# Reshaping an antibody interface with a Bartonella YdaU family protein

The target, a YdaU family protein from Bartonella: MSNGMPWVRFYLYDWISGTNGMTLEQRGAYMTLLVLMYEKKAPLKTDFETLARACNCSQKKFAAIVEYLIKNDKLIQKDDGLWNTRVEKELKEAAFTQEQEGNYDE

The starting antibody Fv: VH: QVQLLESGAELARPGASVKLSCKASGYSSTSLGMQWVRQRPGQGLEWIGAIDFYYGKGRYSQKFKGKATLTADTSSSTASMQLSSLASEDSAVYYCARGAFTPYYWGQGTSVTVSS VL: DIQMTQSPSSLSASLGGKVTITCKANQDIKNQLAWYQHKPGKGPRLLIYYTSILRSGISSRFSGSGSGRDYSFSISNLEPEDAATYYCLQGRGYPRTFGGGTKLEIK

Computed backbone of the complex, before any changes:
């Protein structure tokens, strides 16, 4: 049974404000990591080989970008993995809205 | 610039408890947790545990479960470690450290001396 | 638990020389290894993380390499200030674990 959709809400001004000052590579990796967290609905294990491949960059560059993102409060650590508080909030809100509207299994 | 300010030296008797604190300044963030490390005289570095500021969840090495209790106060950017049932083996320098996936910033160390 | 075997336990070397320290893990740690310098009376200082990434502001005389279970750390063109104890730390699993340390003396 599918519990999700292939899309999530995206708040345009939160993105613009939150990524101000990031390089193209930092923004690209950040977005990719957020998408993976939404898809998995769980923190990403710190397997830099796999995650760097997903971001199409070297492990060295990926490690530096993750360091930047955590130092600037864009990522947190949860359960020995990479996580994001906005993703957590959106997943909780999506689950709540689904319950309020009734889960119709047609 | 991140700075970690540890509490002052402690002198305690066997069986007592002490509470060490570590305050982060110059870089306010809930995404960085706090790790604790000790060094006994003549020994290497030992990892004690870690706590995150966002969830308040601690992790411990097996050796320090029941010995150390980690807490965090996000509003003051302060992490604390309580050491209970102190023994002479607990005499050491205790460090706090902060970092994303490895300890990056370190405190100056807090000396704990346990003697009768 | 992941165990780190660091060698040698001590070294003595001349100014301008080069030294190499190794750490071996008892399982694959996926390059999640850091190297620290520790001097008496000070907190440890991070030099290298994720096997080979130099911390901002650290001299390029320090280098790291390795993969899987086997990792190396080198200091080239030794200076008097390099006298210290050096530790590896694995970040792959909990609990985190240090190597036993290597005391470097400069003669």
């Amino acid at each position: 049974m599918s519990n999700g959709m292939p899309w999530v809400r995206f708040y345009l001004y939160d993105w613009i404000s939150g990524t101000n000052g990031m390089t193209l590579e930092q923004r690209g990796a950040y977005m990719t990591l957020l998408v993976l967290m939404y898809e998995k609905k769980a923190p990403l294990k710190t397997d830099f080989e796999t995650l760097a491949r997903a971001c199409n960059c070297s492990q060295k560059k990926f490690a530096a970008i993750v360091e930047y993102l955590i130092k600037n409060d864009k990522l947190i650590q949860k359960d020995d993995g990479l996580w994001n508080t906005r993703v957590e909030k959106e997943l909780k809100e999506a689950a709540f809205t689904q319950e309020q509207e009734g889960n119709y299994d047609e | 610039q991140v700075q970690l300010l540890e509490s002052g030296a402690e002198l305690a008797r066997p069986g007592a408890s002490v509470k060490l604190s570590c305050k982060a300044s110059g870089y306010s963030s809930t995404s960085l947790g706090m790790q604790w490390v000790r060094q006994r005289p003549g020994q290497g570095l030992e990892w004690i545990g870690a706590i995150d500021f966002y969830y308040g969840k601690g992790r411990y090495s097996q050796k320090f479960k029941g010995k150390a209790t980690l807490t965090a106060d996000t509003s003051s950017s302060t992490a604390s470690m309580q050491l209970s049932s102190l023994a002479s083996e607990d005499s050491a320098v205790y460090y706090c450290a902060r970092g994303a996936f490895t300890p990056y910033y370190w405190g100056q160390g807090t000396s704990v001396t346990v003697s009768s | 638990d992941i165990q780190m075997t660091q060698s040698p336990s001590s070294l003595s070397a001349s100014l301008g020389g080069k030294v190499t320290i190794t750490c071996k893990a008892n399982q694959d740690i996926k390059n999640q290894l850091a190297w620290y310098q520790h001097k008496p009376g000070k907190g440890p200082r991070l030099l290298i993380y994720y096997t080979s990434i130099l911390r901002s502001g650290i001299s390029s005389r320090f280098s790291g390499s390795g993969s899987g279970r086997d990792y190396s750390f080198s200091i080239s063109n030794l200076e008097p200030e390099d006298a210290a104890t050096y530790y590896c730390l694995q970040g792959r699993g909990y609990p985190r674990t240090f190597g036993g340390g290597t005391k470097l003396e400069i003669k």

Antibody residues are marked HC (heavy chain) or LC (light chain) and numbered sequentially along each chain; unprefixed residues belong to the target. All structures and outcomes here came from computation, and none was measured.

The site spanned a helical surface from Q59 to K71, nearby F48, a loop bearing D73, and a strand from I76 to K78. Initially, HC S31 hydrogen-bonded to D73, HC Y54 and HC Y55 covered I76, and HC F101 and LC Y50 rested against F48. Each trial modified the baseline, the best design up to that point.

## The D73 loop and the F48 patch

In trial 1, HC S31->M with HC Y54->N was predicted to be strongly deleterious. The serine had bonded to D73 and nestled against I70 and I76, while the tyrosine had covered I76 and T85. The variant could not be placed reliably on the target, and neither replacement could be blamed alone.

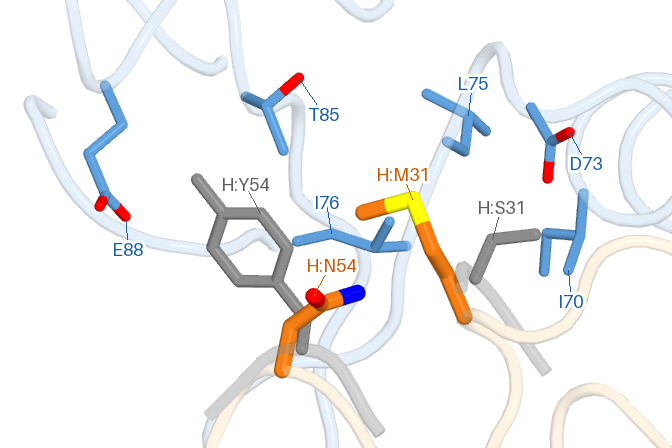
HC S31->M and HC Y54->N overlaid on the earlier pose near D73, I76 and T85, with old side chains gray, new ones orange and target residues blue. In every panel, a dashed line is a polar contact in that particular model; the description keeps to bonds found in a majority of the models.

Trial 2, HC S31->R alone, came out far behind in the prediction. Again no dependable pose emerged. Although arginine could in principle pair with D73, it was probably too long for the space serine occupied.

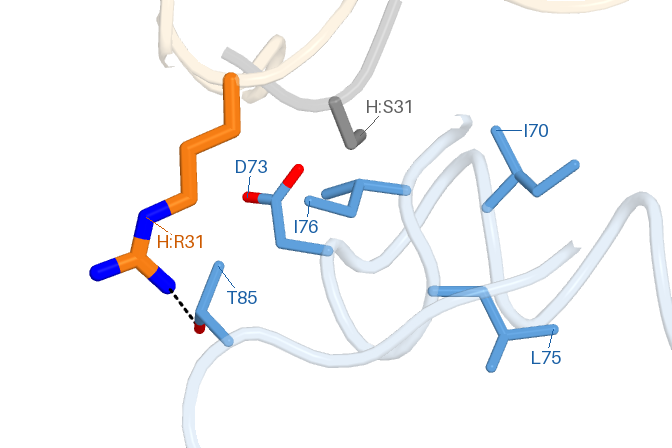
HC S31->R beside I70, D73 and I76.

With LC Q32->F in trial 3, the modelled interaction got stronger. Glutamine had only grazed T46, whereas phenylalanine lay against both T46 and F48, suggesting that this patch rewarded nonpolar cover. LC R92 gained a hydrogen bond to the T46 backbone, while LC R96 lost its salt bridge with D80. This became the baseline.

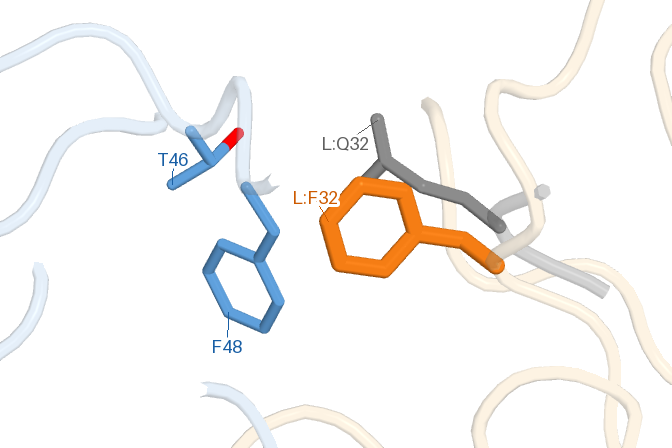
LC Q32->F beside T46 and F48.

Trial 4 combined the reversal LC F32->Q with LC R92->F and underperformed in silico. The restored glutamine bonded to the T46 backbone, but the ring against F48 was gone. LC F92 made no lasting contact where arginine had hydrogen-bonded to T46. Either loss could have mattered.

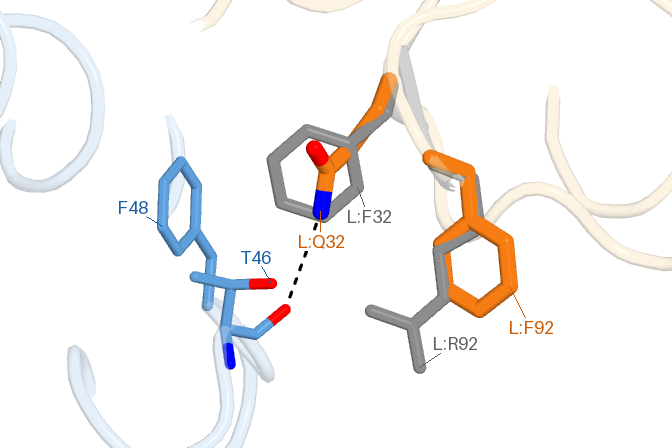
LC F32->Q and LC R92->F near T46 and F48.

## Along the helix and the neighboring strand

In trial 5, HC Y54->F with HC Y104->D was predicted to be neutral. Phenylalanine preserved the packing against I76 and T85, so the hydroxyl seemed dispensable. Aspartate exchanged aromatic contact with E67 and K71 for a salt bridge to K71. Like all neutral variants, this one was not carried forward.

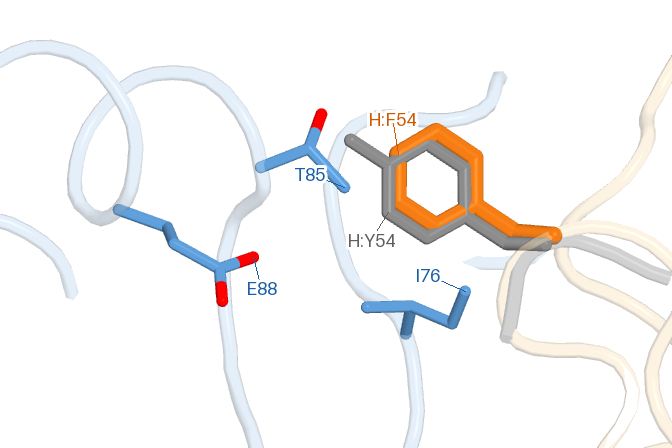
HC Y54->F beside I76, T85 and E88.

Trial 6, HC G33->P with LC R55->E, came out ahead in the prediction, and both replacements entered the baseline. HC position 33 had no persistent target contact before or after, and the glutamate only brushed K71. Elsewhere, HC L32 reached I70, HC A100 packed against Q77 and HC Y104 bonded to E67. Proline may have stiffened its loop, and a negative charge may have suited K71, but the effects were not separated.

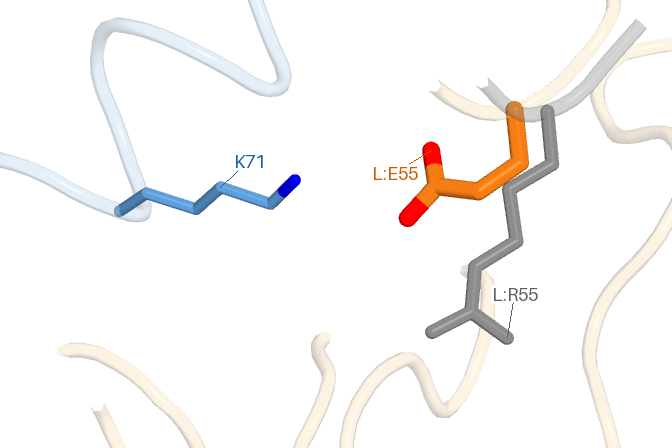
LC R55->E near K71.

HC D52->R with HC F101->R, in trial 7, was computed to be highly unfavorable. The aspartate had made only marginal contact with I76, but the phenylalanine had sat among T46, F48, I70, Q77 and L82. Putting a charge into that largely nonpolar setting was a plausible cause, though the paired replacements and the lack of a reliable pose left this uncertain.

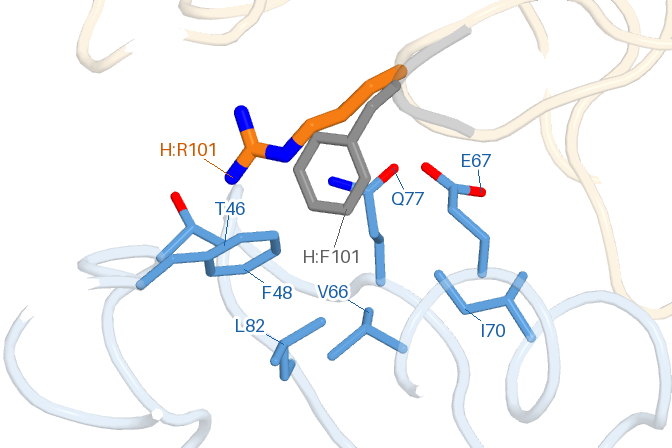
HC F101->R overlaid on the earlier pose among T46, F48, I70, Q77 and L82.

Trial 8, HC S31->N, left the modelled interaction about as strong as before. Asparagine kept hydrogen bonds to D73 and the L75 backbone and stayed against I76, while giving up I70. A compact polar side chain could apparently do serine's job.

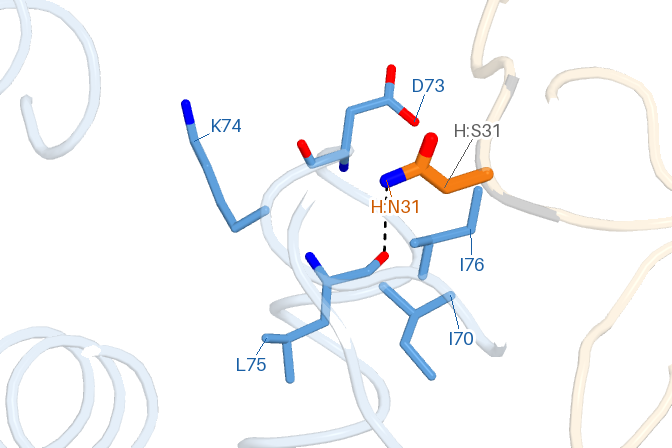
HC S31->N beside D73, L75 and I76.

In trial 9, HC S31->Y with LC I53->Y underperformed badly in silico. No trustworthy pose remained to compare with serine's bonds to D73 and L75 or isoleucine's packing against K60. The LC replacement may have contributed, but methionine, arginine and tyrosine at HC position 31 had now all accompanied steep declines, consistent with limited room.

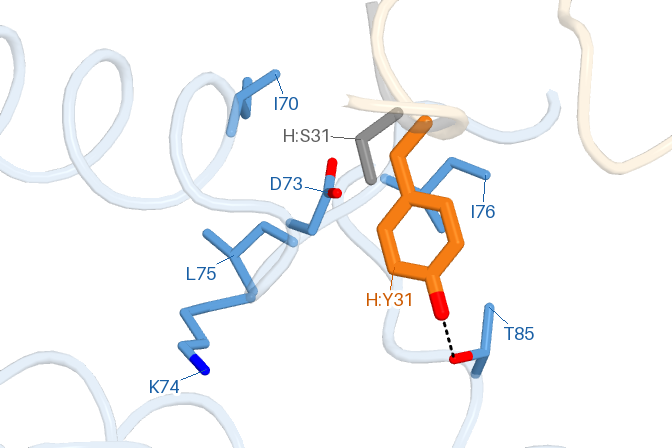
HC S31->Y beside I70, D73, L75 and I76.

Trial 10 introduced HC A100->N, which was computed to be neutral. Asparagine retained alanine's contacts with I70 and Q77 and added a hydrogen bond to Q77, while HC R59 lost a salt bridge with D80. A new hydrogen bond often yields little, because its partners must first give up their bonds to water.

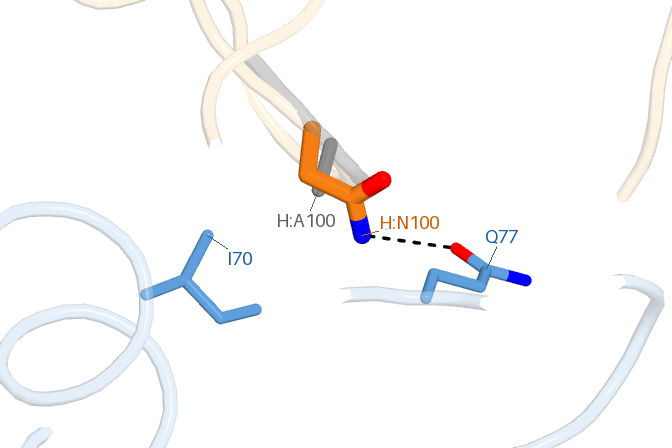
HC A100->N beside I70 and Q77.

HC Y104->R with LC E55->A came out level in the prediction for trial 11. Tyrosine had bonded to E67 and lain against E67 and K71; arginine scarcely reached E67, and alanine lost the glutamate's faint contact with K71. HC Y27 and HC Y105 engaged K71 instead, perhaps compensating.

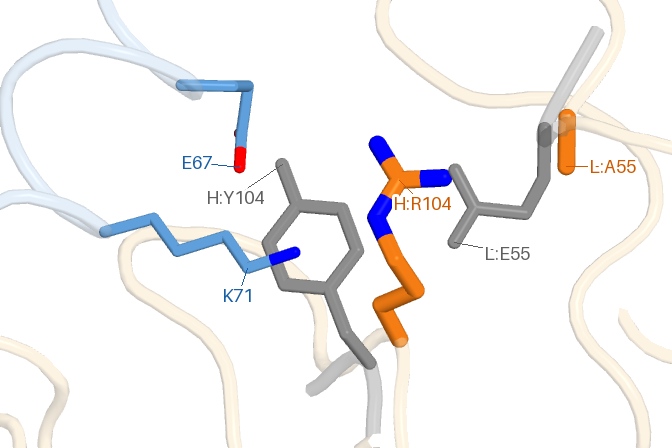
HC Y104->R and LC E55->A near E67 and K71.

## The heavy-chain loops around D73

In trial 12, HC S28->G was predicted to be neutral. Serine had only skimmed D73 and glycine made no stable contact, so there was probably little to lose.

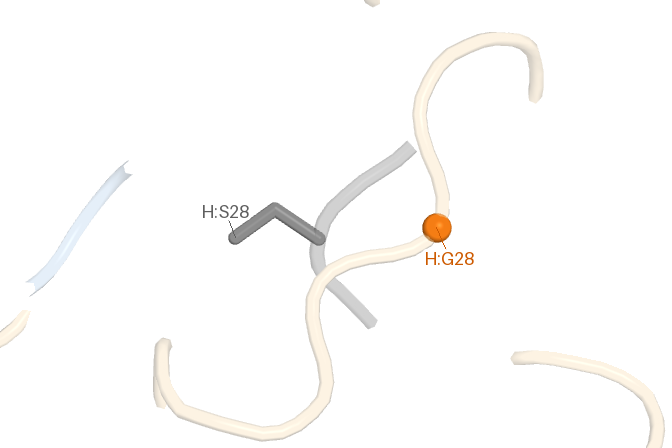
HC S28->G, with the old binder overlaid on the new pose and no target residue close enough to draw.

Trial 13 paired HC S28->V with HC M34->Q and roughly matched the baseline in silico. Neither new side chain held a target contact. HC S31 lost its interactions with D73, while HC S29 gained a hydrogen bond to the I70 backbone and contact with K71. The loop seemed able to redistribute its grip.

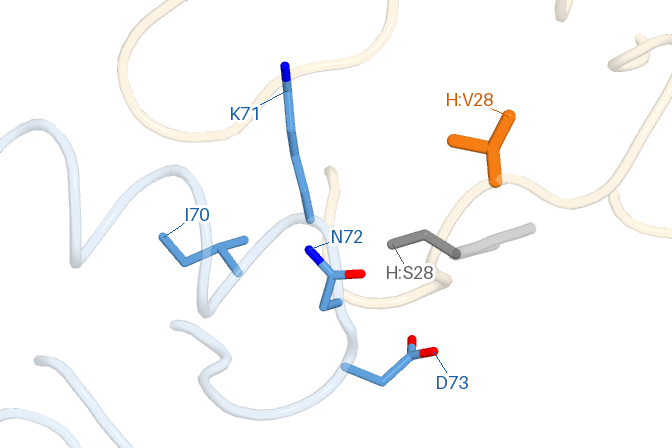
HC S28->V near I70, K71, N72 and D73.

For trial 14, HC T30->S with HC P103->I was predicted to be beneficial and became the baseline. Threonine had been at the fringe of D73 and I76, whereas serine bonded to D73 through its own backbone. HC position 103 made no consistent contact in either form. HC S29 gained a bond to the I70 backbone and HC T102 one to E67, although HC F101 left F48. The benefit may have come from subtly repositioned loops.

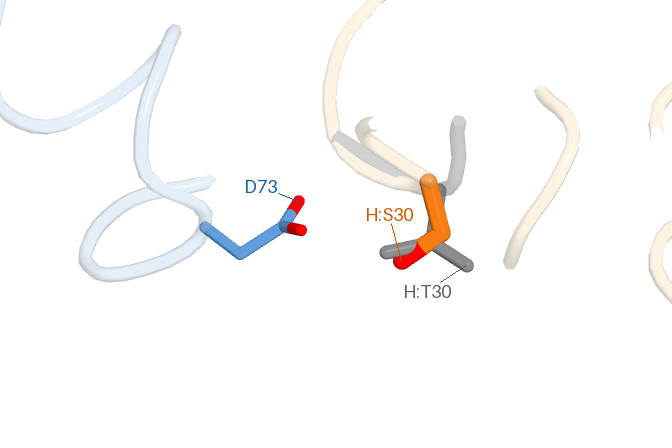
HC T30->S beside D73.

Trial 15, HC S30->R with HC K57->E, made little difference to the modelled interaction. Arginine kept the bond to D73, which used the antibody's backbone and so presumably tolerated different side chains. Glutamate lost only the lysine's slight contact with D79.

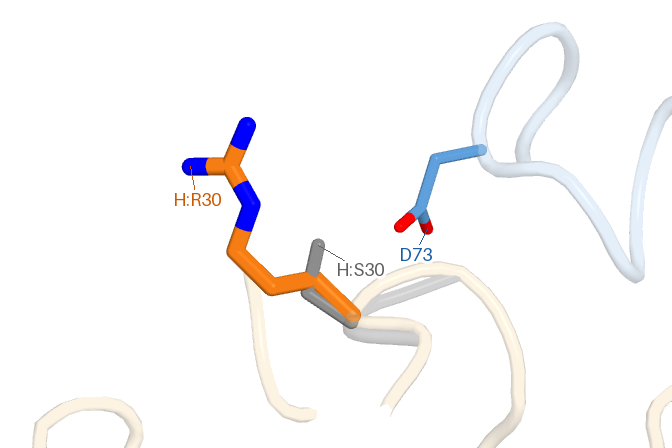
HC S30->R beside D73.

## From I76 to the D80 loop

LC R96->Y, in trial 16, was computed to be neutral. Tyrosine turned a glancing contact with Q77 into a hydrogen bond, and LC Y94 bonded to Q77 too. These added contacts did not explain the unchanged result.

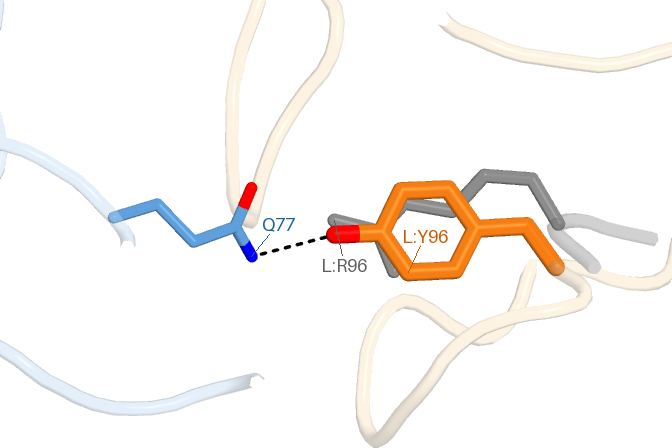
LC R96->Y beside Q77.

With HC Y54->R in trial 17, the modelled interaction got weaker. Arginine still reached T85 but no longer covered I76. The bonds from HC S29 to I70 and HC S30 to D73 also disappeared, as did HC A100's packing against I70. Together with the phenylalanine and asparagine variants, this suggested that I76 was best served by an aromatic ring here.

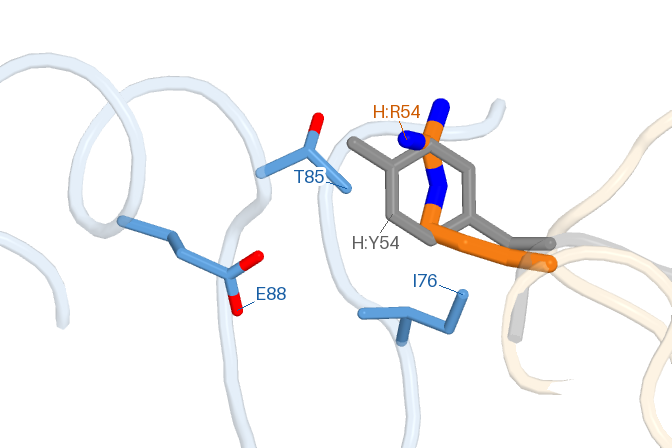
HC Y54->R beside I76, T85 and E88.

Trial 18 combined HC S30->T with HC R59->T and came out even in the prediction. HC T30 kept the backbone bond to D73, while HC T59 gave up the salt bridge with D80. This hinted that neither the serine nor that bridge was essential.

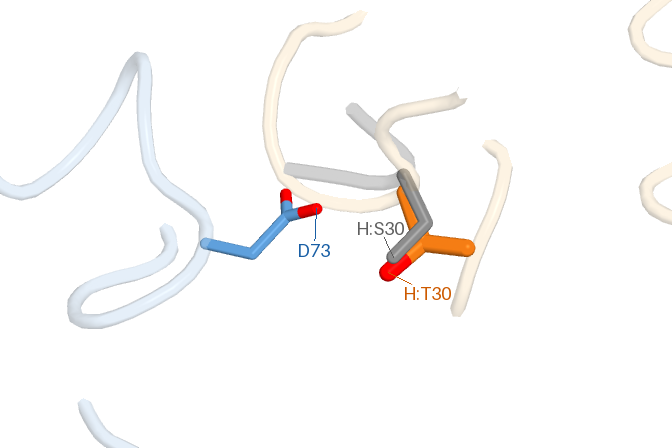
HC S30->T beside D73.

## The whole interface

The best design came from trial 14 and carried HC T30->S, HC G33->P, HC P103->I, LC Q32->F and LC R55->E. It far outperformed the starting antibody in silico, and its interface was predicted with confidence.

Its sequence: VH: QVQLLESGAELARPGASVKLSCKASGYSSSSLPMQWVRQRPGQGLEWIGAIDFYYGKGRYSQKFKGKATLTADTSSSTASMQLSSLASEDSAVYYCARGAFTIYYWGQGTSVTVSS VL: DIQMTQSPSSLSASLGGKVTITCKANQDIKNFLAWYQHKPGKGPRLLIYYTSILESGISSRFSGSGSGRDYSFSISNLEPEDAATYYCLQGRGYPRTFGGGTKLEIK

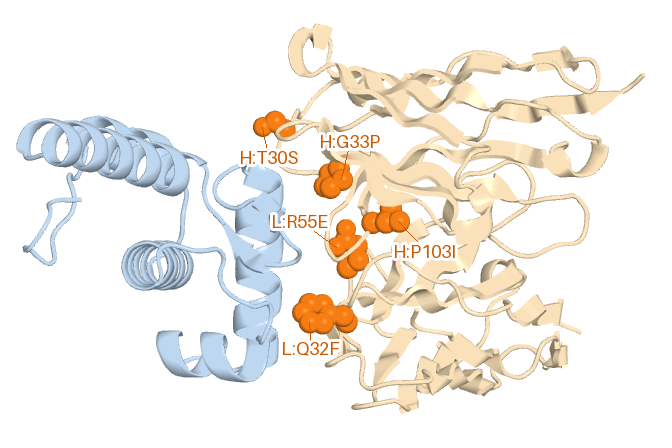
The final complex, with the target pale blue, the binder pale orange and side chains that differ from the start as orange spheres.

The predictions favored aromatic cover for the target's nonpolar patches: LC F32 alongside LC Y50 at F48, tyrosine or phenylalanine at HC position 54 over I76, and probably HC F101 against I70 and L82. At the D73 loop, they favored a small hydrogen-bonding residue, serine or asparagine, at HC position 31. HC P33 and HC I103 may have helped shape the loops, though neither was tested alone.

HC positions 28, 30 and 104 tolerated varied side chains, and extra hydrogen bonds to Q77 brought no computed gain. The predictions argued against bulk at HC position 31 and against trading the ring at HC position 54, or probably HC position 101, for arginine.